# Changing a minibinder against Protein P-30

The target was Protein P-30 from Lithobates pipiens.

Target sequence: QDWLTFQKKHITNTRDVDCDNIMSTNLFHCKDKNTFIYSRPEPVKAICKGIIASKNVLTTSEFYLSDCNVTSRPCKYKLKKSTNKFCVTCENQAPVHFVGVGSC

Starting binder sequence: GEVEKIAEEIADKLAERVLKEFLKEDPKLKKKLSKKSSNYQIFLKQILFIEVYEELEKEAKKRGIKDPDKFIDLTIDKMVEKAKKYLQ

Predicted starting complex, target first:
Amino acid sequence: QDWLTFQKKHITNTRDVDCDNIMSTNLFHCKDKNTFIYSRPEPVKAICKGIIASKNVLTTSEFYLSDCNVTSRPCKYKLKKSTNKFCVTCENQAPVHFVGVGSC
Amino acid sequence: GEVEKIAEEIADKLAERVLKEFLKEDPKLKKKLSKKSSNYQIFLKQILFIEVYEELEKEAKKRGIKDPDKFIDLTIDKMVEKAKKYLQ
Repeated sequence: QDWLTFQKKHITNTRDVDCDNIMSTNLFHCKDKNTFIYSRPEPVKAICKGIIASKNVLTTSEFYLSDCNVTSRPCKYKLKKSTNKFCVTCENQAPVHFVGVGSC
Repeated sequence: GEVEKIAEEIADKLAERVLKEFLKEDPKLKKKLSKKSSNYQIFLKQILFIEVYEELEKEAKKRGIKDPDKFIDLTIDKMVEKAKKYLQ
């Protein structure tokens, strides 16, 4: 929705995401899945450099990704680590929405 | 060294305040953060990173810190240890 919310939802300072706990917060409400990008915010923001109007952008580089996927309710997850490109919606030179892994 | 002393000072100022503010917005997390689990430290680091990254980045620039990423990581680690005491 905006860059600050994108950071909270999709940027992580660890590859070993604590899926069960982080997904249980009010930010996620135990939704089925979420992808976290293991990165500092600046390289991720740079994906959208020069893109003012809303546009889906696939990264040119691969990033370390951590996916939390629900395995059992209430709010139990499996962590899957990967290295891949991802697609974001850029708006006003910043990611505002995570679209998907691998392609737009 | 000097960067570690700065990180300690800032962690002293921020750890309890930031955690209190986060728990005010999401009160059910206090019980989760009070439990001892294998992933407790990772979870606390994630919460703190989310809440303080921009403030620490600005502080690193203000002070001319050469390696801002190392400073931020060090400060968050110190905040985790101080927050553990608050959560007991």

Nothing here was measured: all structures and effects on binding were predicted by a computer model.

Round 1. The starting design was the parent for Lys45Arg + Asp69Asn. Binder Lys45, in helix 3, grazed target Asn13, while Asp69, in helix 4, formed a salt bridge with target Arg40. Predicted affinity fell, and the pair was discarded. Arg45 still only brushed Asn13, and Asn69 lay against Arg40 without the salt bridge. Losing that charge pairing is a plausible cause, although neither change was tested alone.

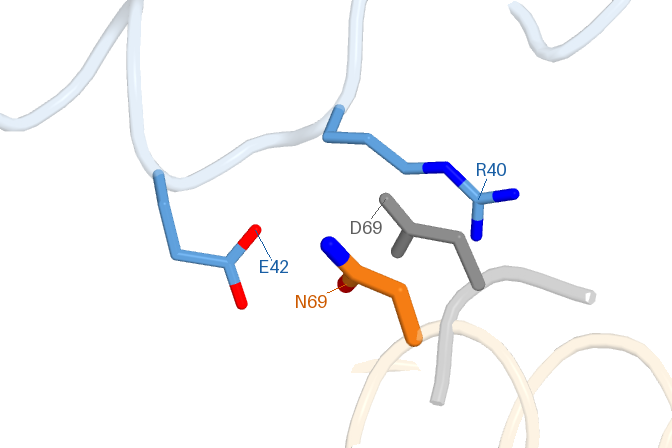
Asp69Asn near target Arg40 and Glu42, with the old side chain in gray, the new one in orange and target residues in blue. Each close-up shows one of several predicted models, with close polar atoms joined by dashes; the description keeps to bonds found in a majority of the models.

Round 2. Next came Leu29Gln + Tyr40Ser. Binder Leu29, in helix 2, rested against target Thr25, whereas Tyr40, in helix 3, had no lasting contact with the target. The modelled interaction got stronger, and this design became the parent. Gln29 stayed against Thr25 and hydrogen-bonded to the backbone and side chain of target Ser24, while Ser40 remained unengaged. Replacing a greasy leucine beside this polar patch may have helped, but the credit cannot be divided between the changes.

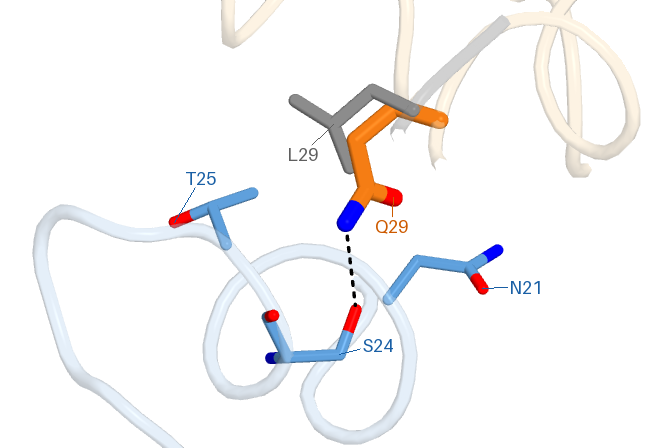
Leu29Gln beside target Asn21, Ser24 and Thr25.

Round 3. Phe43Ile + Tyr53Arg replaced two aromatic residues in binder helix 3. Phe43 had nestled against target Asn21, Ile22 and Thr25, while Tyr53 lay on target Pro41 and Glu42 and hydrogen-bonded to the latter. Predicted affinity decreased sharply, so the parent stayed. The binder could no longer be placed reliably, leaving no new contacts to interpret. One or both rings probably supplied a broad packing surface that the replacements could not match.

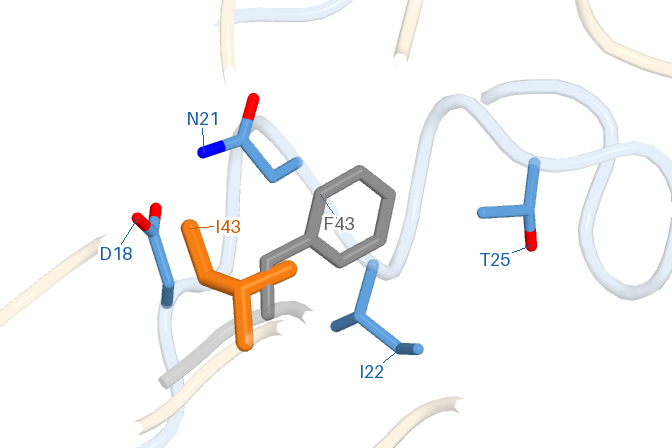
Phe43Ile with target Asp18, Asn21, Ile22 and Thr25.

Round 4. Gln29Thr shortened the binder side chain that hydrogen-bonded to target Ser24 and leaned on Thr25. The change was predicted to improve binding and was carried forward. Thr29 lost those hydrogen bonds and only skimmed Thr25, so the bonds were evidently dispensable. Elsewhere, binder Lys32 settled against target Asn21, and binder Gln46 moved from target Thr14 and Asp18 to Ile22. A smaller residue at position 29 may let helix 2 sit more comfortably.

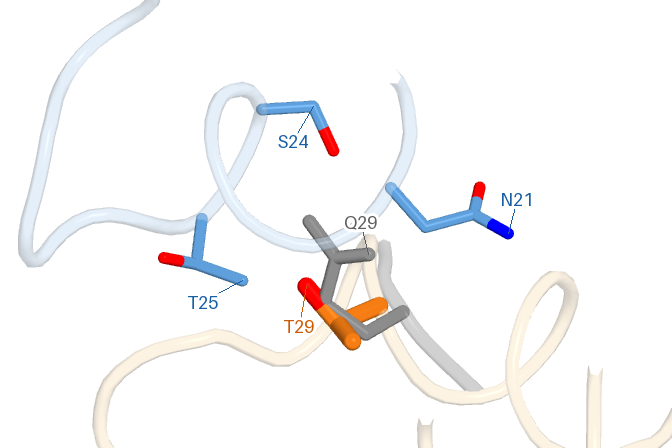
Gln29Thr next to target Asn21, Ser24 and Thr25.

Round 5. Thr29Ala trimmed the same binder position further, removing a side chain in faint contact with target Thr25. Predicted affinity was essentially unchanged, and the parent kept threonine. Ala29 had no stable target contact, and neighboring binder Lys28 lost its hydrogen bonds to target Ser24 and Asn26. Modest size seemed to matter more at position 29 than any particular interaction.

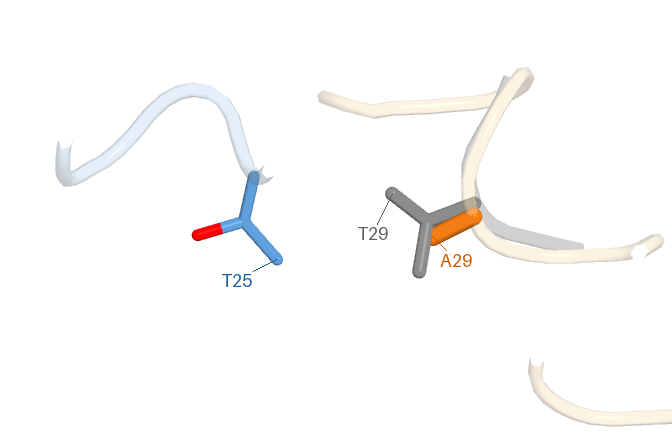
Thr29Ala and target Thr25.

Round 6. Phe49Tyr added a hydroxyl to a ring in binder helix 3 that lay across the target loop of Ile11, Thr12 and Asn13. The modelled interaction got weaker, and the change was dropped. Of those contacts, Tyr49 retained only Asn13, although binder Gln46 gained a hydrogen bond to Thr12. The site may prefer a wholly nonpolar ring, since a polar group is costly to remove from water without a bonding partner.

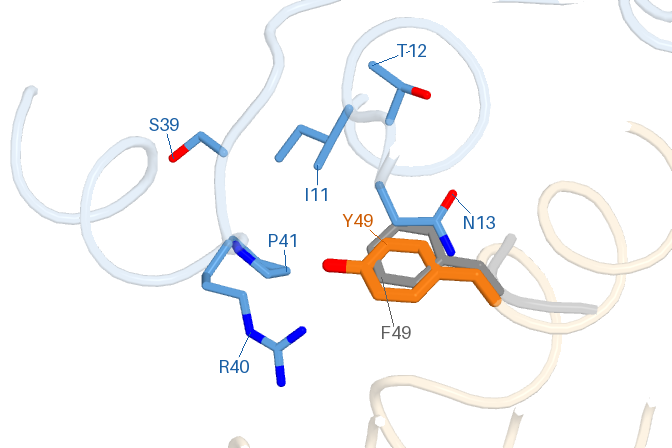
Phe49Tyr among target Ile11, Thr12, Asn13, Ser39, Arg40 and Pro41.

Round 7. Asp26Asn removed the charge from a binder loop residue that touched target Thr25 and Asn26 and hydrogen-bonded to the latter's backbone. It was predicted to be tolerated, with no clear gain, and was not adopted. The new asparagine made the same contacts, though binder Lys28 lost its hydrogen bonds to the target. The similar shapes of aspartate and asparagine probably counted for more than charge here.

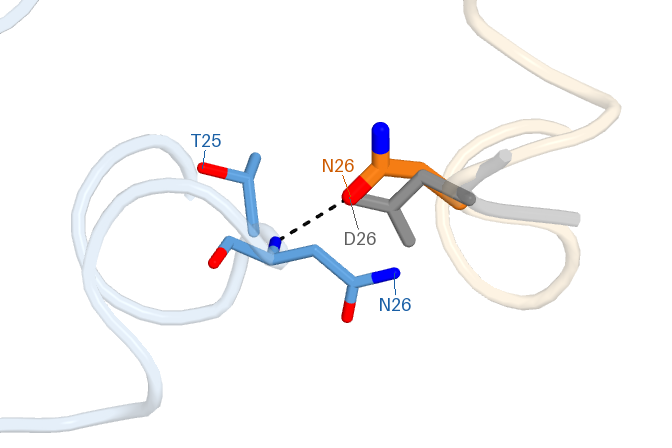
Binder Asp26Asn beside target Thr25 and Asn26.

Round 8. Ile50Val took one carbon from a side chain in binder helix 3 that pressed against target Lys8. Predicted affinity rose, making this the new parent. Val50 touched both Gln7 and Lys8 of the target. Binder Gln46 now hydrogen-bonded to target Thr12 and the backbone of Ile11, while binder Phe49 lost contact with those residues. The smaller side chain may have let helix 3 seat more snugly along the target's helix and adjoining loop.

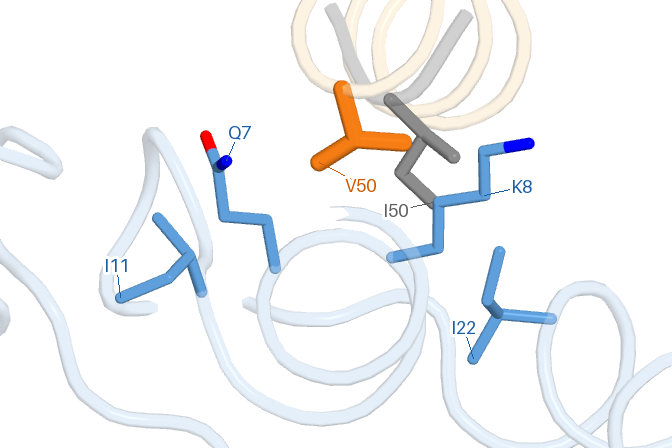
Ile50Val with target Gln7, Lys8, Ile11 and Ile22.

Round 9. Asp26Asn + Glu51Leu combined the loop change beside target Thr25 and Asn26 with one in helix 3, where binder Glu51 lay along target Lys8 and formed a salt bridge with it. Together they were predicted to impair binding, and neither was kept. The loop residue held its contacts, but Leu51 scarcely reached Lys8. Because Asp26Asn had been neutral on the previous parent, the loosened hold on Lys8 was the likelier cause.

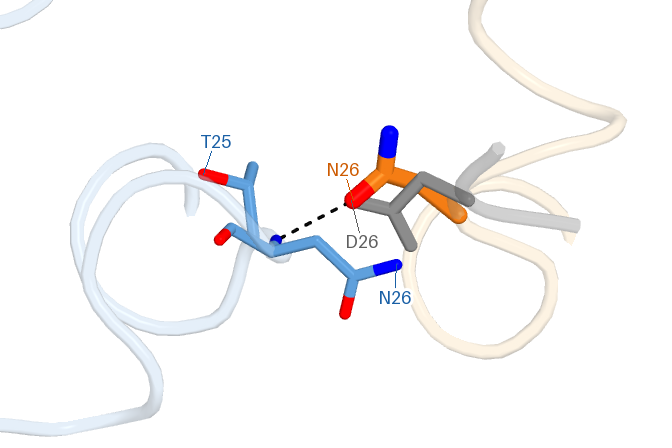
Binder Asp26Asn, one change of the pair, with target Thr25 and Asn26.

Round 10. Glu51Asp preserved the negative charge while shortening the binder side chain that ran alongside target Lys8. Predicted affinity decreased, so glutamate remained. Asp51 still formed the salt bridge but no longer packed against the lysine, and binder Gln46 lost its hydrogen bonds to target Ile11 and Thr12. Charge alone was apparently insufficient, and enough reach to lie against Lys8 may be what matters.

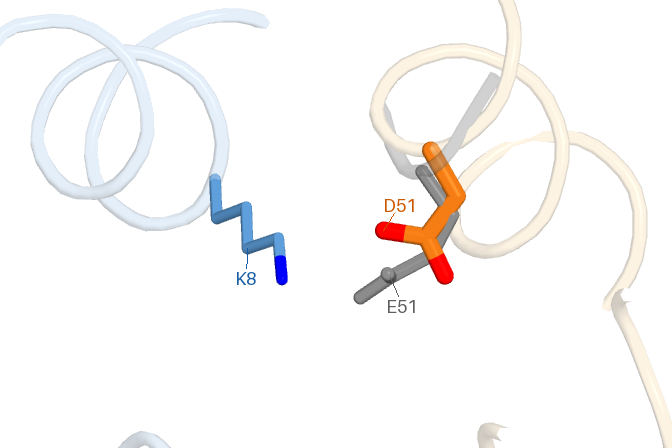
Glu51Asp facing target Lys8.

Round 11. Asp26Asn was tried alone on the current parent, whose aspartate still contacted target Thr25 and Asn26. The modelled interaction was about as strong as before, and the parent stood. The asparagine kept the hydrogen bond to the backbone of target Asn26 but lost its packing, while binder Phe22 met Thr25. This neutral result pointed more firmly to Glu51Leu as the source of the loss in round 9.

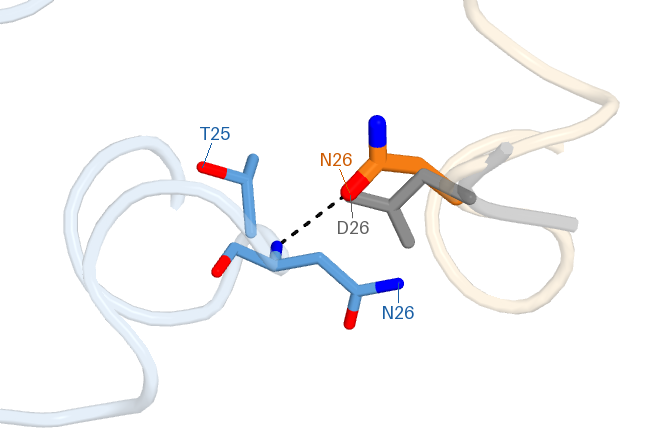
Binder Asp26Asn shown against target Thr25 and Asn26.

Round 12. Gln46Lys altered a residue in binder helix 3 that hydrogen-bonded to target Thr12 and to the backbone of Ile11 and Asn13. The change was predicted to be damaging and was set aside. Lys46 bonded to the backbone of target Lys8 and Ile11 and rested on Ile11, Thr12 and Phe36, while binder Glu51 lost its packing against Lys8. Glutamine's amide both donates and accepts hydrogen bonds, which may suit this loop better than lysine's charged tip, which only donates.

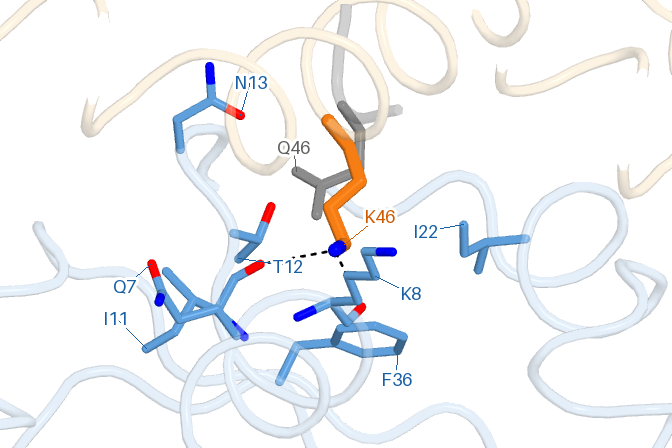
Gln46Lys amid target Lys8, Ile11, Thr12, Asn13 and Phe36.

Round 13. Glu51Trp + Glu54Trp exchanged two acids in binder helix 3 for large rings. Glu51 had paired with target Lys8, and Glu54 had hydrogen-bonded to target Trp3 and Gln7 while touching Leu4. Predicted affinity fell steeply, and the pair was rejected. No dependable arrangement of the complex emerged. Added bulk or lost polar bonds along this target helix could have been responsible, but this round could not separate the two positions.

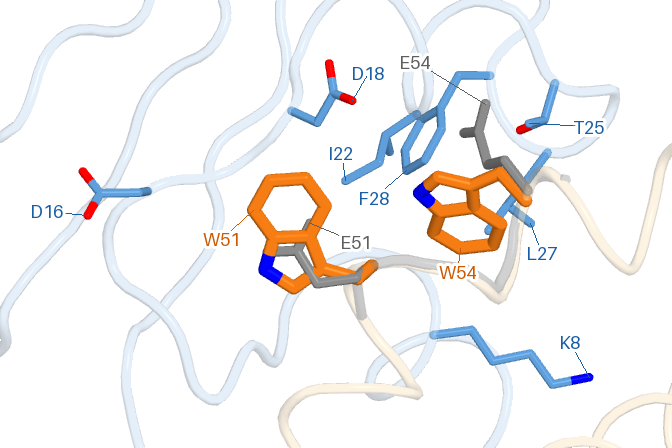
Glu51Trp + Glu54Trp, with the old binder overlaid on the new pose, near target Lys8, Asp16, Asp18, Ile22, Thr25, Leu27 and Phe28.

Round 14. Val50Tyr placed an aromatic ring where the binder's valine met target Gln7 and Lys8. The modelled interaction became much weaker, and valine was retained. Tyr50 contacted target Lys8 and Ile22, while binder Gln46 lost its bonds to target Ile11 and Thr12. With valine ahead of isoleucine and tyrosine far behind valine, the likely explanation is that bulk here disturbs the seating of helix 3.

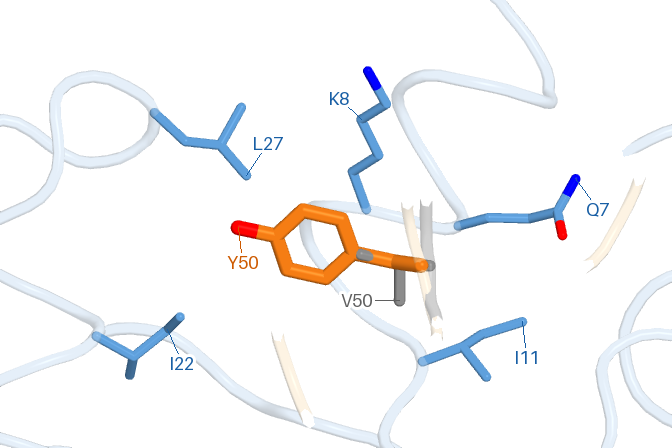
Val50Tyr among target Gln7, Lys8, Ile11, Ile22 and Leu27.

Round 15. Phe49Asn substituted a small amide for the binder ring that now rested only on target Asn13. A large decrease in predicted affinity followed, leaving the parent in place. Asn49 still touched Asn13, but the hydrogen bonds from binder Gln46 to target Ile11 and Thr12 disappeared. Taken with Phe49Tyr, this suggested that the position needs a broad nonpolar surface, even when it touches little of the target.

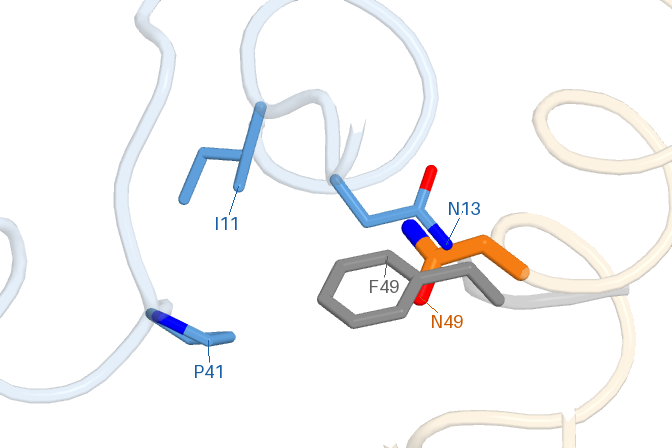
Phe49Asn near target Ile11, Asn13 and Pro41.

Round 16. Glu51Trp by itself replaced the binder glutamate that lay against target Lys8 and paired with its charge. Predicted affinity held roughly steady, and the change was not taken up. Trp51 packed against Lys8 without a salt bridge, supporting the inference that packing was what leucine and aspartate had lacked. The steep loss in round 13 therefore probably arose from Glu54Trp or from having both tryptophans together.

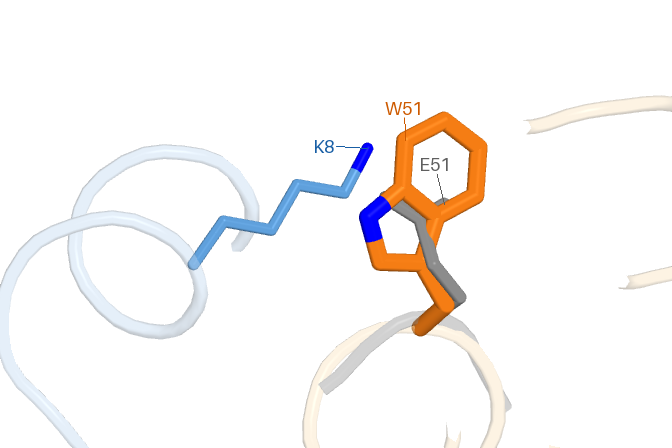
Glu51Trp alongside target Lys8.

The best design overall was the one made in round 8, which carried Leu29Thr + Tyr40Ser + Ile50Val relative to the start. Its predicted binding was far better than the starting design's, and its interface was modelled with confidence.

Final binder sequence: GEVEKIAEEIADKLAERVLKEFLKEDPKTKKKLSKKSSNSQIFLKQILFVEVYEELEKEAKKRGIKDPDKFIDLTIDKMVEKAKKYLQ

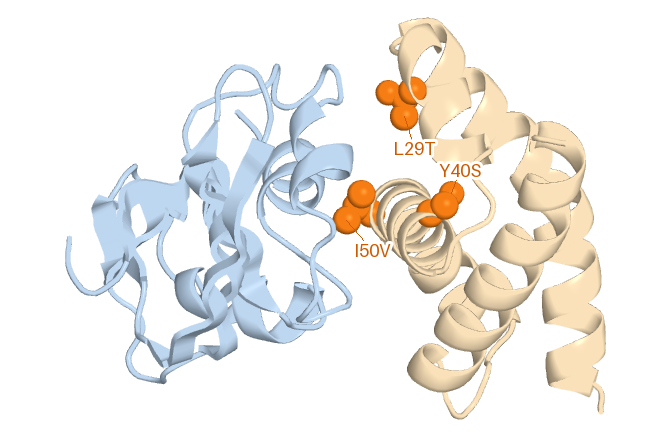
The whole final complex, with the target in pale blue, the binder in pale orange and the side chains changed from the start as orange spheres.

The predictions favor a binder whose helix 3 carries most of the interface. They favor keeping Phe43 against target Asn21, Ile22 and Thr25, and Tyr53 against target Pro41 and Glu42, though these rings were only tested together. Along the target loop from Ile11 to Asn13, they prefer a hydrogen-bonding glutamine at binder position 46 and a nonpolar phenylalanine at 49. Facing target Gln7 and Lys8, binder position 50 does best with a small hydrophobic residue, and 51 with one able to lie along the lysine, such as glutamate or tryptophan.

Less direct evidence supports keeping binder Glu54 for target Trp3 and Gln7, and binder Asp69 for target Arg40, which also pairs with the binder's untested Asp73. At the edge of the interface, binder position 29 favors a small side chain, and 26 accepts aspartate or asparagine. The predictions argue against bulk at 50, polar groups at 49, lysine at 46, aspartate or leucine at 51, tryptophans at both 51 and 54, and removing the rings at 43 and 53 together.